Designing a minibinder against molybdopterin adenylyltransferase

The site on this bacterial molybdopterin adenylyltransferase mixes acidic and basic side chains with small nonpolar patches, spread over helices and loops. A binder has to cover the nonpolar surface without stranding the charges beside it. The structures and binding changes described here were all predicted by computation, and none was confirmed by measurement.

Target sequence: MSEIPLRAAVITVSDRVHRGVYEDKSGPAAQASLKELGFEIVATVVVPDEAPAITDALLTWSSKAELVVTTGGTGCAPRDLTPEATMPVLERLVPGIAEKMRIAGSTFEPRSWLSRGVSGLRGRCLIVNLPGSPKGVIESLDAVGMVLIHAIRLANGDTAH

Starting 63-residue minibinder: QPHFTGEDYKAAYDFLKGIREGKVKGSSELISTYKKIDNLDDDDEDIEDKLFEEFLKAYKKSQ

Predicted complex (target, then binder):
């Protein structure tokens, strides 16, 4: 465990990417940021903005990784359903992660306060809803990356650090 | 239309952050672009993403 990389899965939530009419830019940005933090990327998945699809992907990958991130679907538009699809998967909320991301984003973008993203634990897996843009993804992971690693270690019983 | 990798987005963001924090100097083109991003008071989310891609293009040219 401690000598091998923590595993991360990246779920892009986007009707347009899923239909193949738009290139996924935020998923690759998340992968690059997570690799720099030391995660091994074990999956990249694209799902539509539909709650059952998002929930199923979260259930699948939360059993196979120590971190699952979503990107997209956290705004106030009618099809922004990622938080509602995520909540039933979470066993314990970690609300400070989403709060930190909103604060960090709000320095230069006041609309960051409109993010409805959530974060929490399912078993030994941390699940985090990221913004849907490449800049937002990178900014969020820059703001919370070290806290994510610490939270995962605690959830996995690692008390030596 | 240029294809940007995730690593391109990450490097451009790190450079933008360095400029904002006063840790690196940008060219006049990069400074002009990031000032548009920092002064955006309009609600158009597509404009912010487009401006960041313009910054990324300028960053790639400067490397």
């Amino acid at each position: 465990m401690s000598e091998i990389p923590l595993r991360a899965a990246v779920i892009t939530v986007s009707d347009r990417v899923h239909r193949g009419v738009y290139e996924d830019k935020s998923g690759p940005a998340a992968q690059a940021s997570l690799k720099e933090l030391g995660f091994e990327i074990v999956a990249t998945v694209v799902v539509p903005d539909e709650a059952p699809a998002i929930t199923d992907a979260l259930l699948t990958w939360s059993s196979k990784a120590e971190l699952v991130v979503t990107t997209g679907g956290t705004g106030c538009a009618p099809r922004d359903l990622t938080p509602e699809a995520t909540m039933p998967v979470l066993e314990r909320l970690v609300p400070g992660i989403a709060e930190k991301m909103r604060i960090a984003g709000s320095t230069f973008e006041p609309r960051s306060w409109l993010s409805r993203g959530v974060s929490g634990l399912r078993g030994r897996c941390l699940i985090v809803n990221l913004p849907g843009s490449p800049k937002g993804v990178i900014e969020s992971l820059d703001a919370v990356g070290m806290v994510l690693i610490h939270a995962i270690r605690l959830a996995n019983g690692d008390t030596a650090h | 239309q240029p294809h940007f990798t995730g690593e391109d987005y990450k490097a451009a963001y790190d450079f933008l952050k360095g400029i904002r924090e006063g840790k690196v100097k940008g060219s006049s083109e990069l400074i002009s672009t990031y000032k548009k991003i920092d002064n955006l008071d309009d609600d158009d989310e597509d404009i912010e993403d487009k401006l960041f891609e313009e910054f990324l293009k300028a960053y790639k040219k400067s490397q």

At the start, the binder's first helix laid Y9 against target K25 and P134, and Y13 against target K135, I138 and E139. From its third helix, E48 and F52 met target K135, while E53 paired with target K25. A script chose the mutations, and each mutant was compared with the working design, the best up to that point.

The first mutant changed K to L at position 10, T to I at 33 and D to G at 49, and was predicted to bind better. Binder K10, in the first helix, had touched target S33 and I138 and formed a salt bridge with target E36. Leucine gave up that bridge but lay against target A32, E36 and I138, a plausible fit for a nonpolar side chain. Neither I33 nor G49 made steady contact. Elsewhere, binder Y9 reached target A29 and binder R20 paired with target E109. The credit could not be divided, and all three mutations entered the working design.

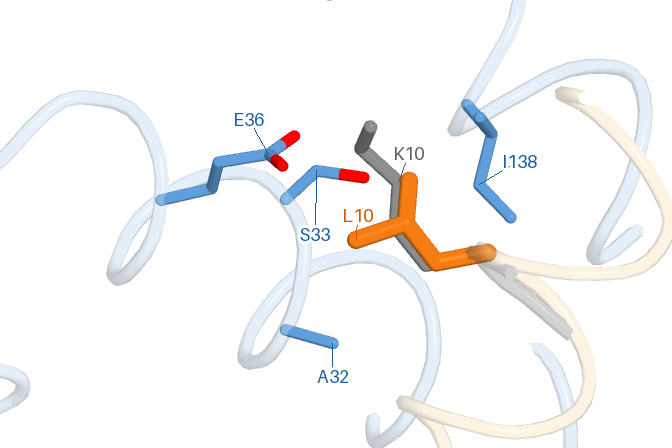
K to L at binder position 10 near target A32, S33, E36 and I138, with the old side chain gray, the new one orange and target residues blue. Here and below, any dashes link polar atoms that lie close in one sampled model; the description keeps to bonds found in a majority of the models.

Changing K to H at position 17 and D to Q at 43 was strongly disfavored by the calculation. The mutant could not be placed reliably on the target. Binder K17 had formed a salt bridge with target D142, which a mostly neutral histidine would probably weaken. D43, in a loop, had only grazed target G75, C76 and R111. Both mutations were dropped.

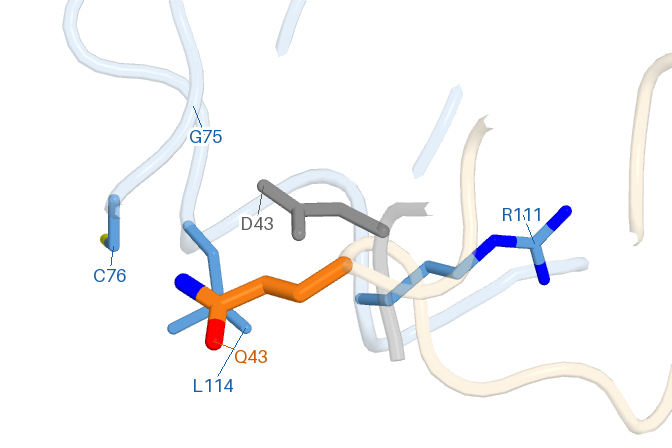
D to Q at position 43, laid onto the earlier design's pose, with target G75, C76, R111 and L114.

With I to E at position 37 and E to I at 48, predicted affinity fell sharply, and no dependable binding geometry emerged. Binder E48 had bridged target R111 and K135 and hydrogen-bonded to target S133, none of which an isoleucine side chain can do. I37, in the second helix, had rested against target K135. Moving the acid from one position to the other evidently did not preserve the arrangement.

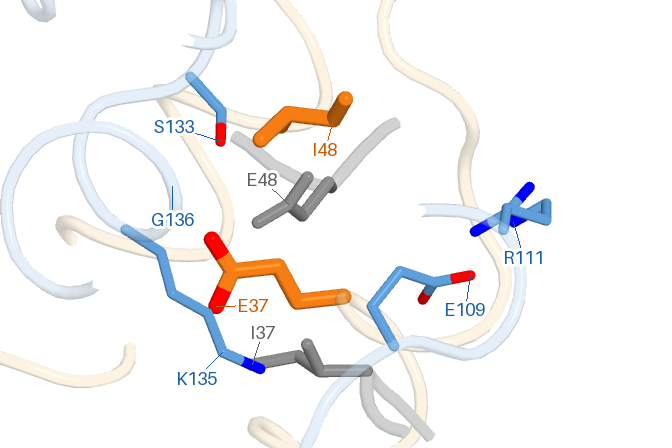
E to I at position 48 and I to E at 37, with target E109, R111, S133, K135 and G136.

A mutant with L to R at position 10, E to Y at 48 and E to P at 53 was far less likely to bind, by the model. Its placement was uncertain, so only the old contacts offered clues. Arginine brought charge to the patch around target A32 and I138, and tyrosine removed the acid serving target R111 and K135. Proline removed the salt bridge to target K25 and may have distorted the third helix.

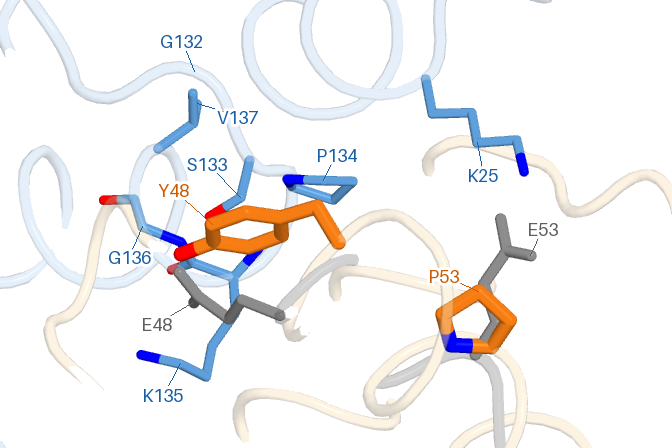
E to Y at position 48 and E to P at 53, laid onto the earlier design's pose, with target K25 and G132 through V137.

Replacing G with S at position 6 and L with Q at 16 was expected to reduce affinity greatly. No trustworthy complex was obtained, and the old contacts did little to explain why. Binder G6 had only skimmed target P28, A29 and A32, and L16 had no steady partner on the target. Crowding at position 6 or a loosened binder core at 16 were possibilities.

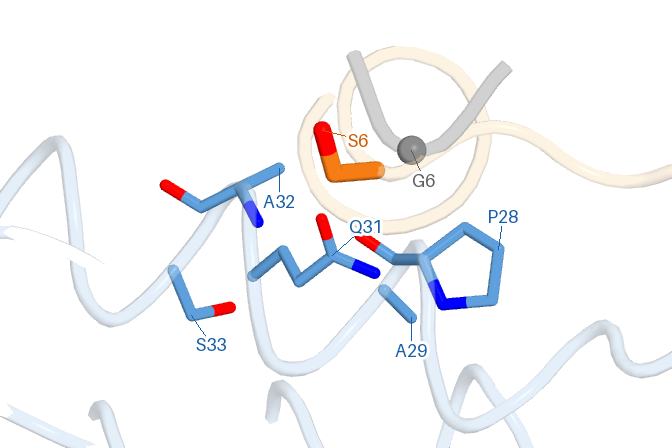
G to S at position 6, laid onto the earlier design's pose, with target P28, A29, Q31, A32 and S33.

The calculation also weighed heavily against L to F at position 10, E to K at 45 and F to Q at 52. It gave no convincing pose. Binder E45, in the third helix, had hydrogen-bonded to the backbone of target G132, and lysine cannot accept such a bond with its side chain. Glutamine removed the ring that had covered target P134 and K135, while phenylalanine may have been too bulky at position 10.

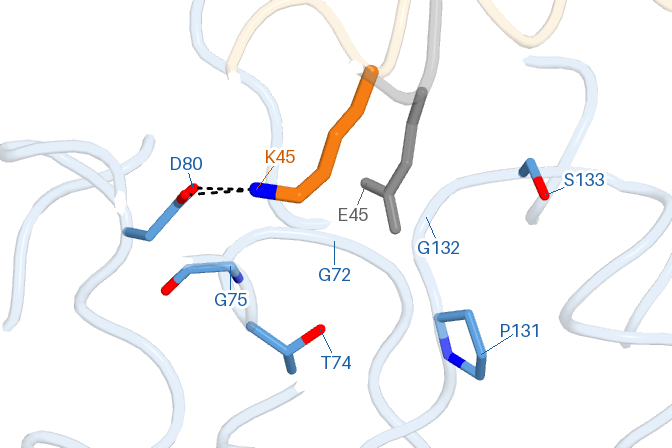
E to K at position 45, with target G72, T74, G75, D80, P131, G132 and S133.

For K to E at position 50 with E to D at 53, predicted affinity increased. Binder K50 had made no steady contact, whereas E50 hydrogen-bonded to target Y22 and formed a salt bridge with target K25. The shorter D53 kept its own bridge to that lysine. Nearby, binder D46 settled against target Y22 and binder E45 against target P131. Replacing a base with an acid beside target K25 was the likeliest explanation, although it was not tested alone. Both mutations joined the working design.

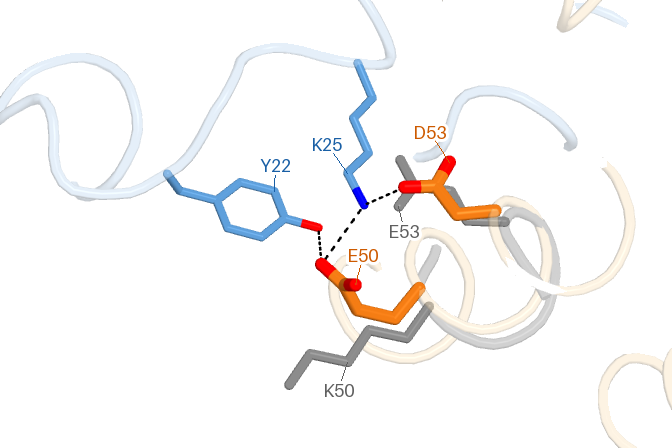
E to D at position 53 and K to E at 50, with target Y22 and K25.

The combination of L to F at position 40 and E to S at 50 was predicted to bind much worse. In its loop, F40 still lay against target R111 and added a backbone hydrogen bond, but binder I37 lost its own bond to that residue. S50 held neither target Y22 nor K25, and binder F52 slipped off target P134. This was consistent with a useful acid at position 50, though the larger ring at 40 could have shared the blame.

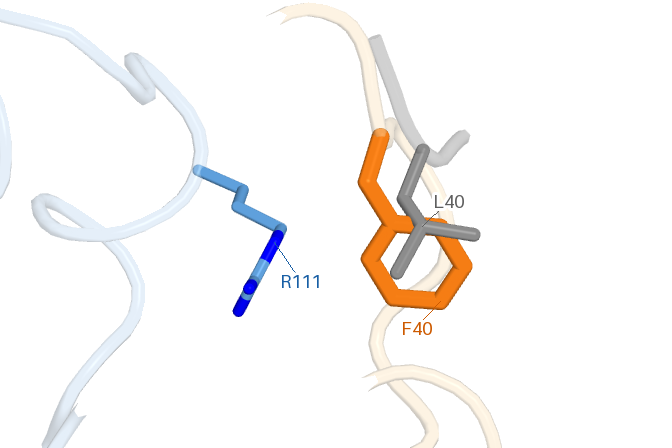
L to F at position 40, with target R111.

Affinity was expected to drop steeply with I to Q at position 37 and E to Y at 48. The model found no secure placement. Tyrosine could not replace the salt bridge from binder E48 to target R111, and glutamine put a polar group where I37 had met target K135. The backbone hydrogen bond from position 37 to target R111 needed no particular side chain, so any effect on it would have been indirect.

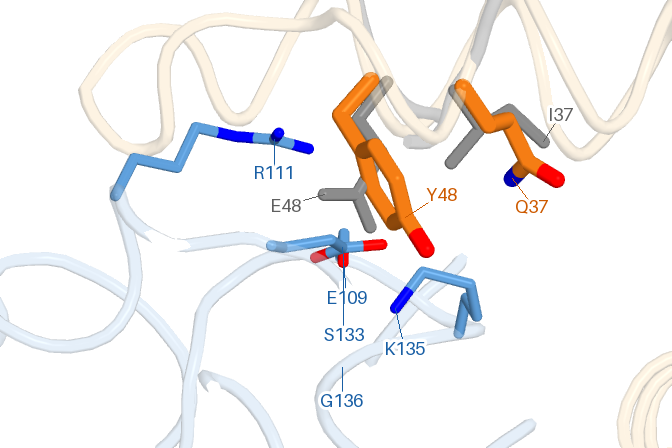
E to Y at position 48 and I to Q at 37, laid onto the earlier design's pose, with target E109, R111, S133, K135 and G136.

Introducing E to K at position 7, D to H at 43 and E to K at 45 made binding much less likely, by the model. Positions 7 and 43 were marginal to the interface before and after. K45 still touched target G132 but lost the hydrogen bond to its backbone and the contact with target P131, suggesting that this loop preferred an acceptor. Farther away, the bridge from binder R20 to target E109 disappeared.

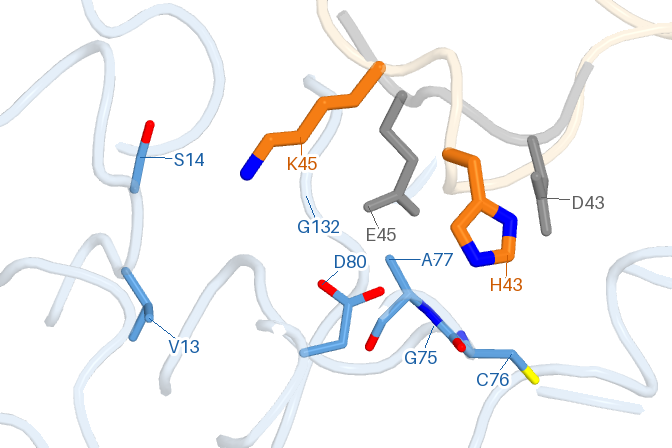
E to K at position 45 and D to H at 43, with target V13, S14, G75, C76, A77, D80 and G132.

Another mutant combined L to K at position 10, E to P at 45 and G to D at 49, and its predicted affinity decreased markedly. Restoring K10 recovered the salt bridge to target E36 but gave up target A32, and binder D14 again sat near the like charge of target E36. P45 lost its hold on target P131 and G132, while D49 only brushed target S133. With proline introduced alongside them, the two reversions could not be judged separately.

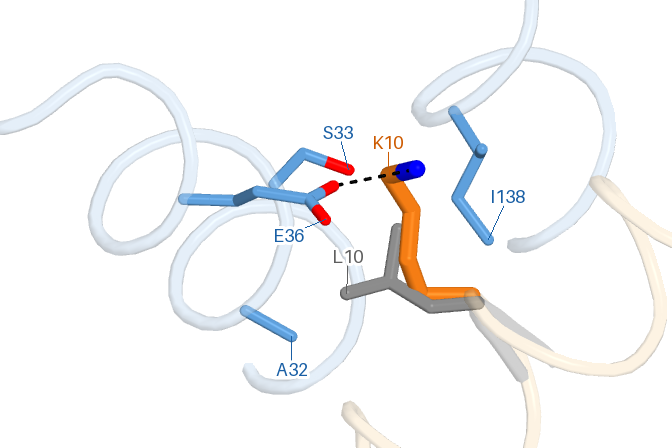
L to K at position 10, with target A32, S33, E36 and I138.

Y to N at position 13, E to S at 45 and F to L at 52 were together heavily disfavored by the calculation. Binder Y13 had spanned target K135, I138, E139 and D142, but asparagine reached only I138. S45 touched target S133 instead of bonding to G132, and L52 kept target P134 but not K135. The smaller side chains apparently left too much surface uncovered.

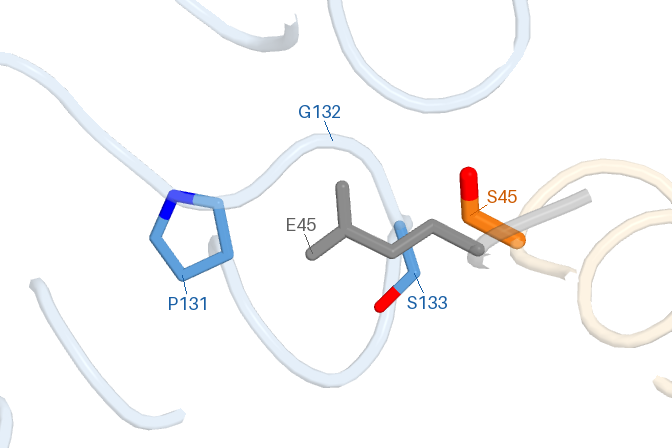
E to S at position 45, with target P131, G132 and S133.

Changing I to V at position 37 and E to D at 48 was expected to reduce affinity substantially. V37 still met target K135, but the backbone bond to target R111 was gone. D48 kept the charge, yet lost the bridge to target R111 and scarcely reached target S133. Length therefore seemed to matter at position 48 as well as charge.

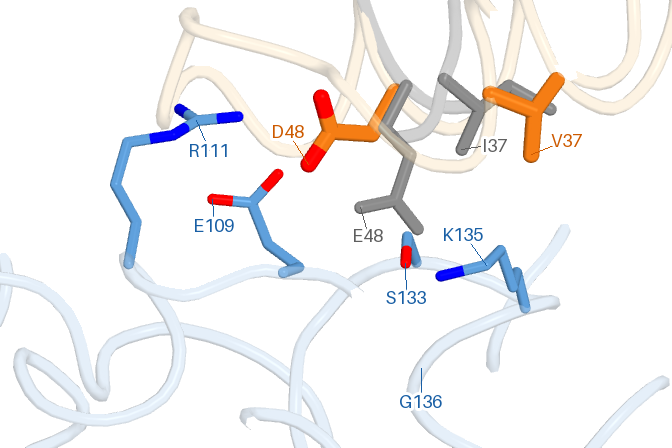
E to D at position 48 and I to V at 37, with target E109, R111, S133, K135 and G136.

The mutant carrying R to Y at position 20 and F to I at 52 was predicted to bind far worse, and its position on the target was unresolved. Binder R20 had leaned on target F108 and bridged target E109 and E139, despite the like charge of target K135 nearby. Tyrosine could not supply those bridges, and isoleucine probably covered target P134 and K135 less fully than phenylalanine.

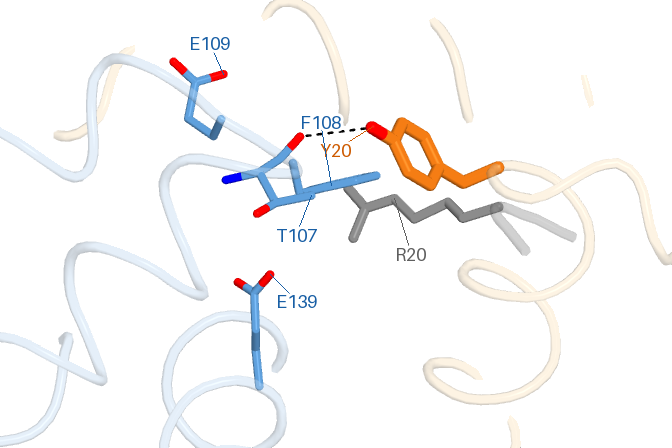
R to Y at position 20, with target T107, F108, E109 and E139.

A large decrease in predicted affinity followed Y to K at position 13 and I to L at 37. No reliable complex was modelled. Lysine might have paired with target E139 or D142, but it lacked the broad face that binder Y13 presented to target K135 and I138. Leucine's different branching may also have disturbed the fit against target K135.

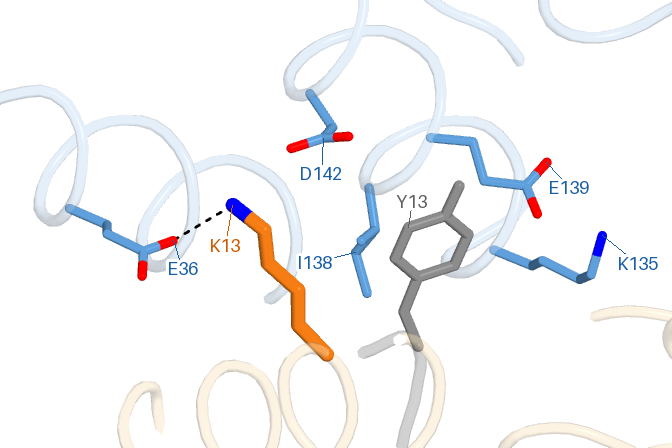
Y to K at position 13, with target E36, K135, I138, E139 and D142.

E to D at position 7 with F to L at 52 was strongly disfavored by the calculation. Binder D7, like E7, only grazed target A32. L52 again retained target P134 and lost K135, while binder Y9, Y13 and L16 lost touch with target A29, D142 and K135, respectively. Since little changed at position 7, the missing ring was the more probable cause.

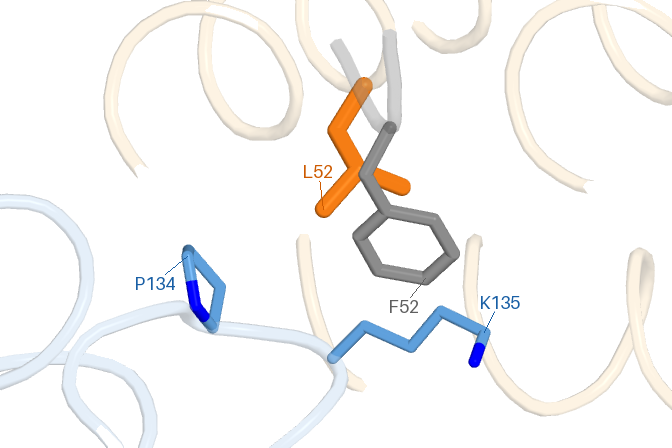
F to L at position 52, with target P134 and K135.

The best design overall came from the seventh mutant and carried L10, I33, G49, E50 and D53. It was predicted to bind far better than the starting design, with a confidently modelled interface.

Final sequence: QPHFTGEDYLAAYDFLKGIREGKVKGSSELISIYKKIDNLDDDDEDIEGELFDEFLKAYKKSQ

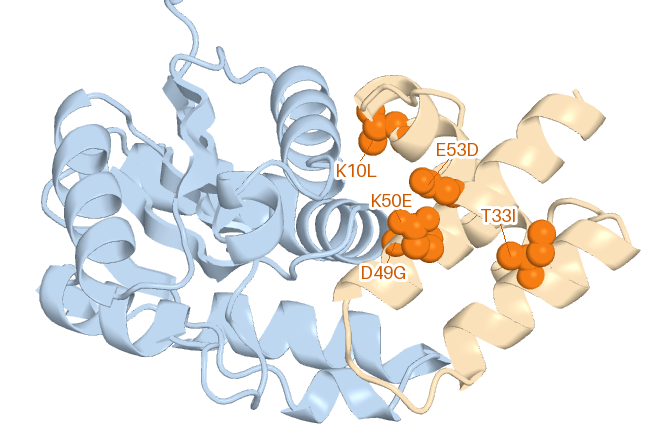
The whole final complex, with the target pale blue, the binder pale orange and side chains that differ from the start as orange spheres.

Because mutations always came in groups, the preferences of single positions remain inferences. The predictions favored aromatic rings at binder positions 13 and 52 around target P134, K135 and I138, supported by Y9, leucine at 10 and isoleucine at 37. Around these, they favored glutamate at 45 for the backbone of target G132, glutamate at 48 for target R111 and S133, and acids at 50 and 53 for target K25. Basic side chains at 17 and 20 matched target D142, E109 and E139. The changes to avoid, by the model, were shrinking the rings, shortening or removing the acids at 45 and 48, neutralizing the paired charges, and placing proline in the third helix.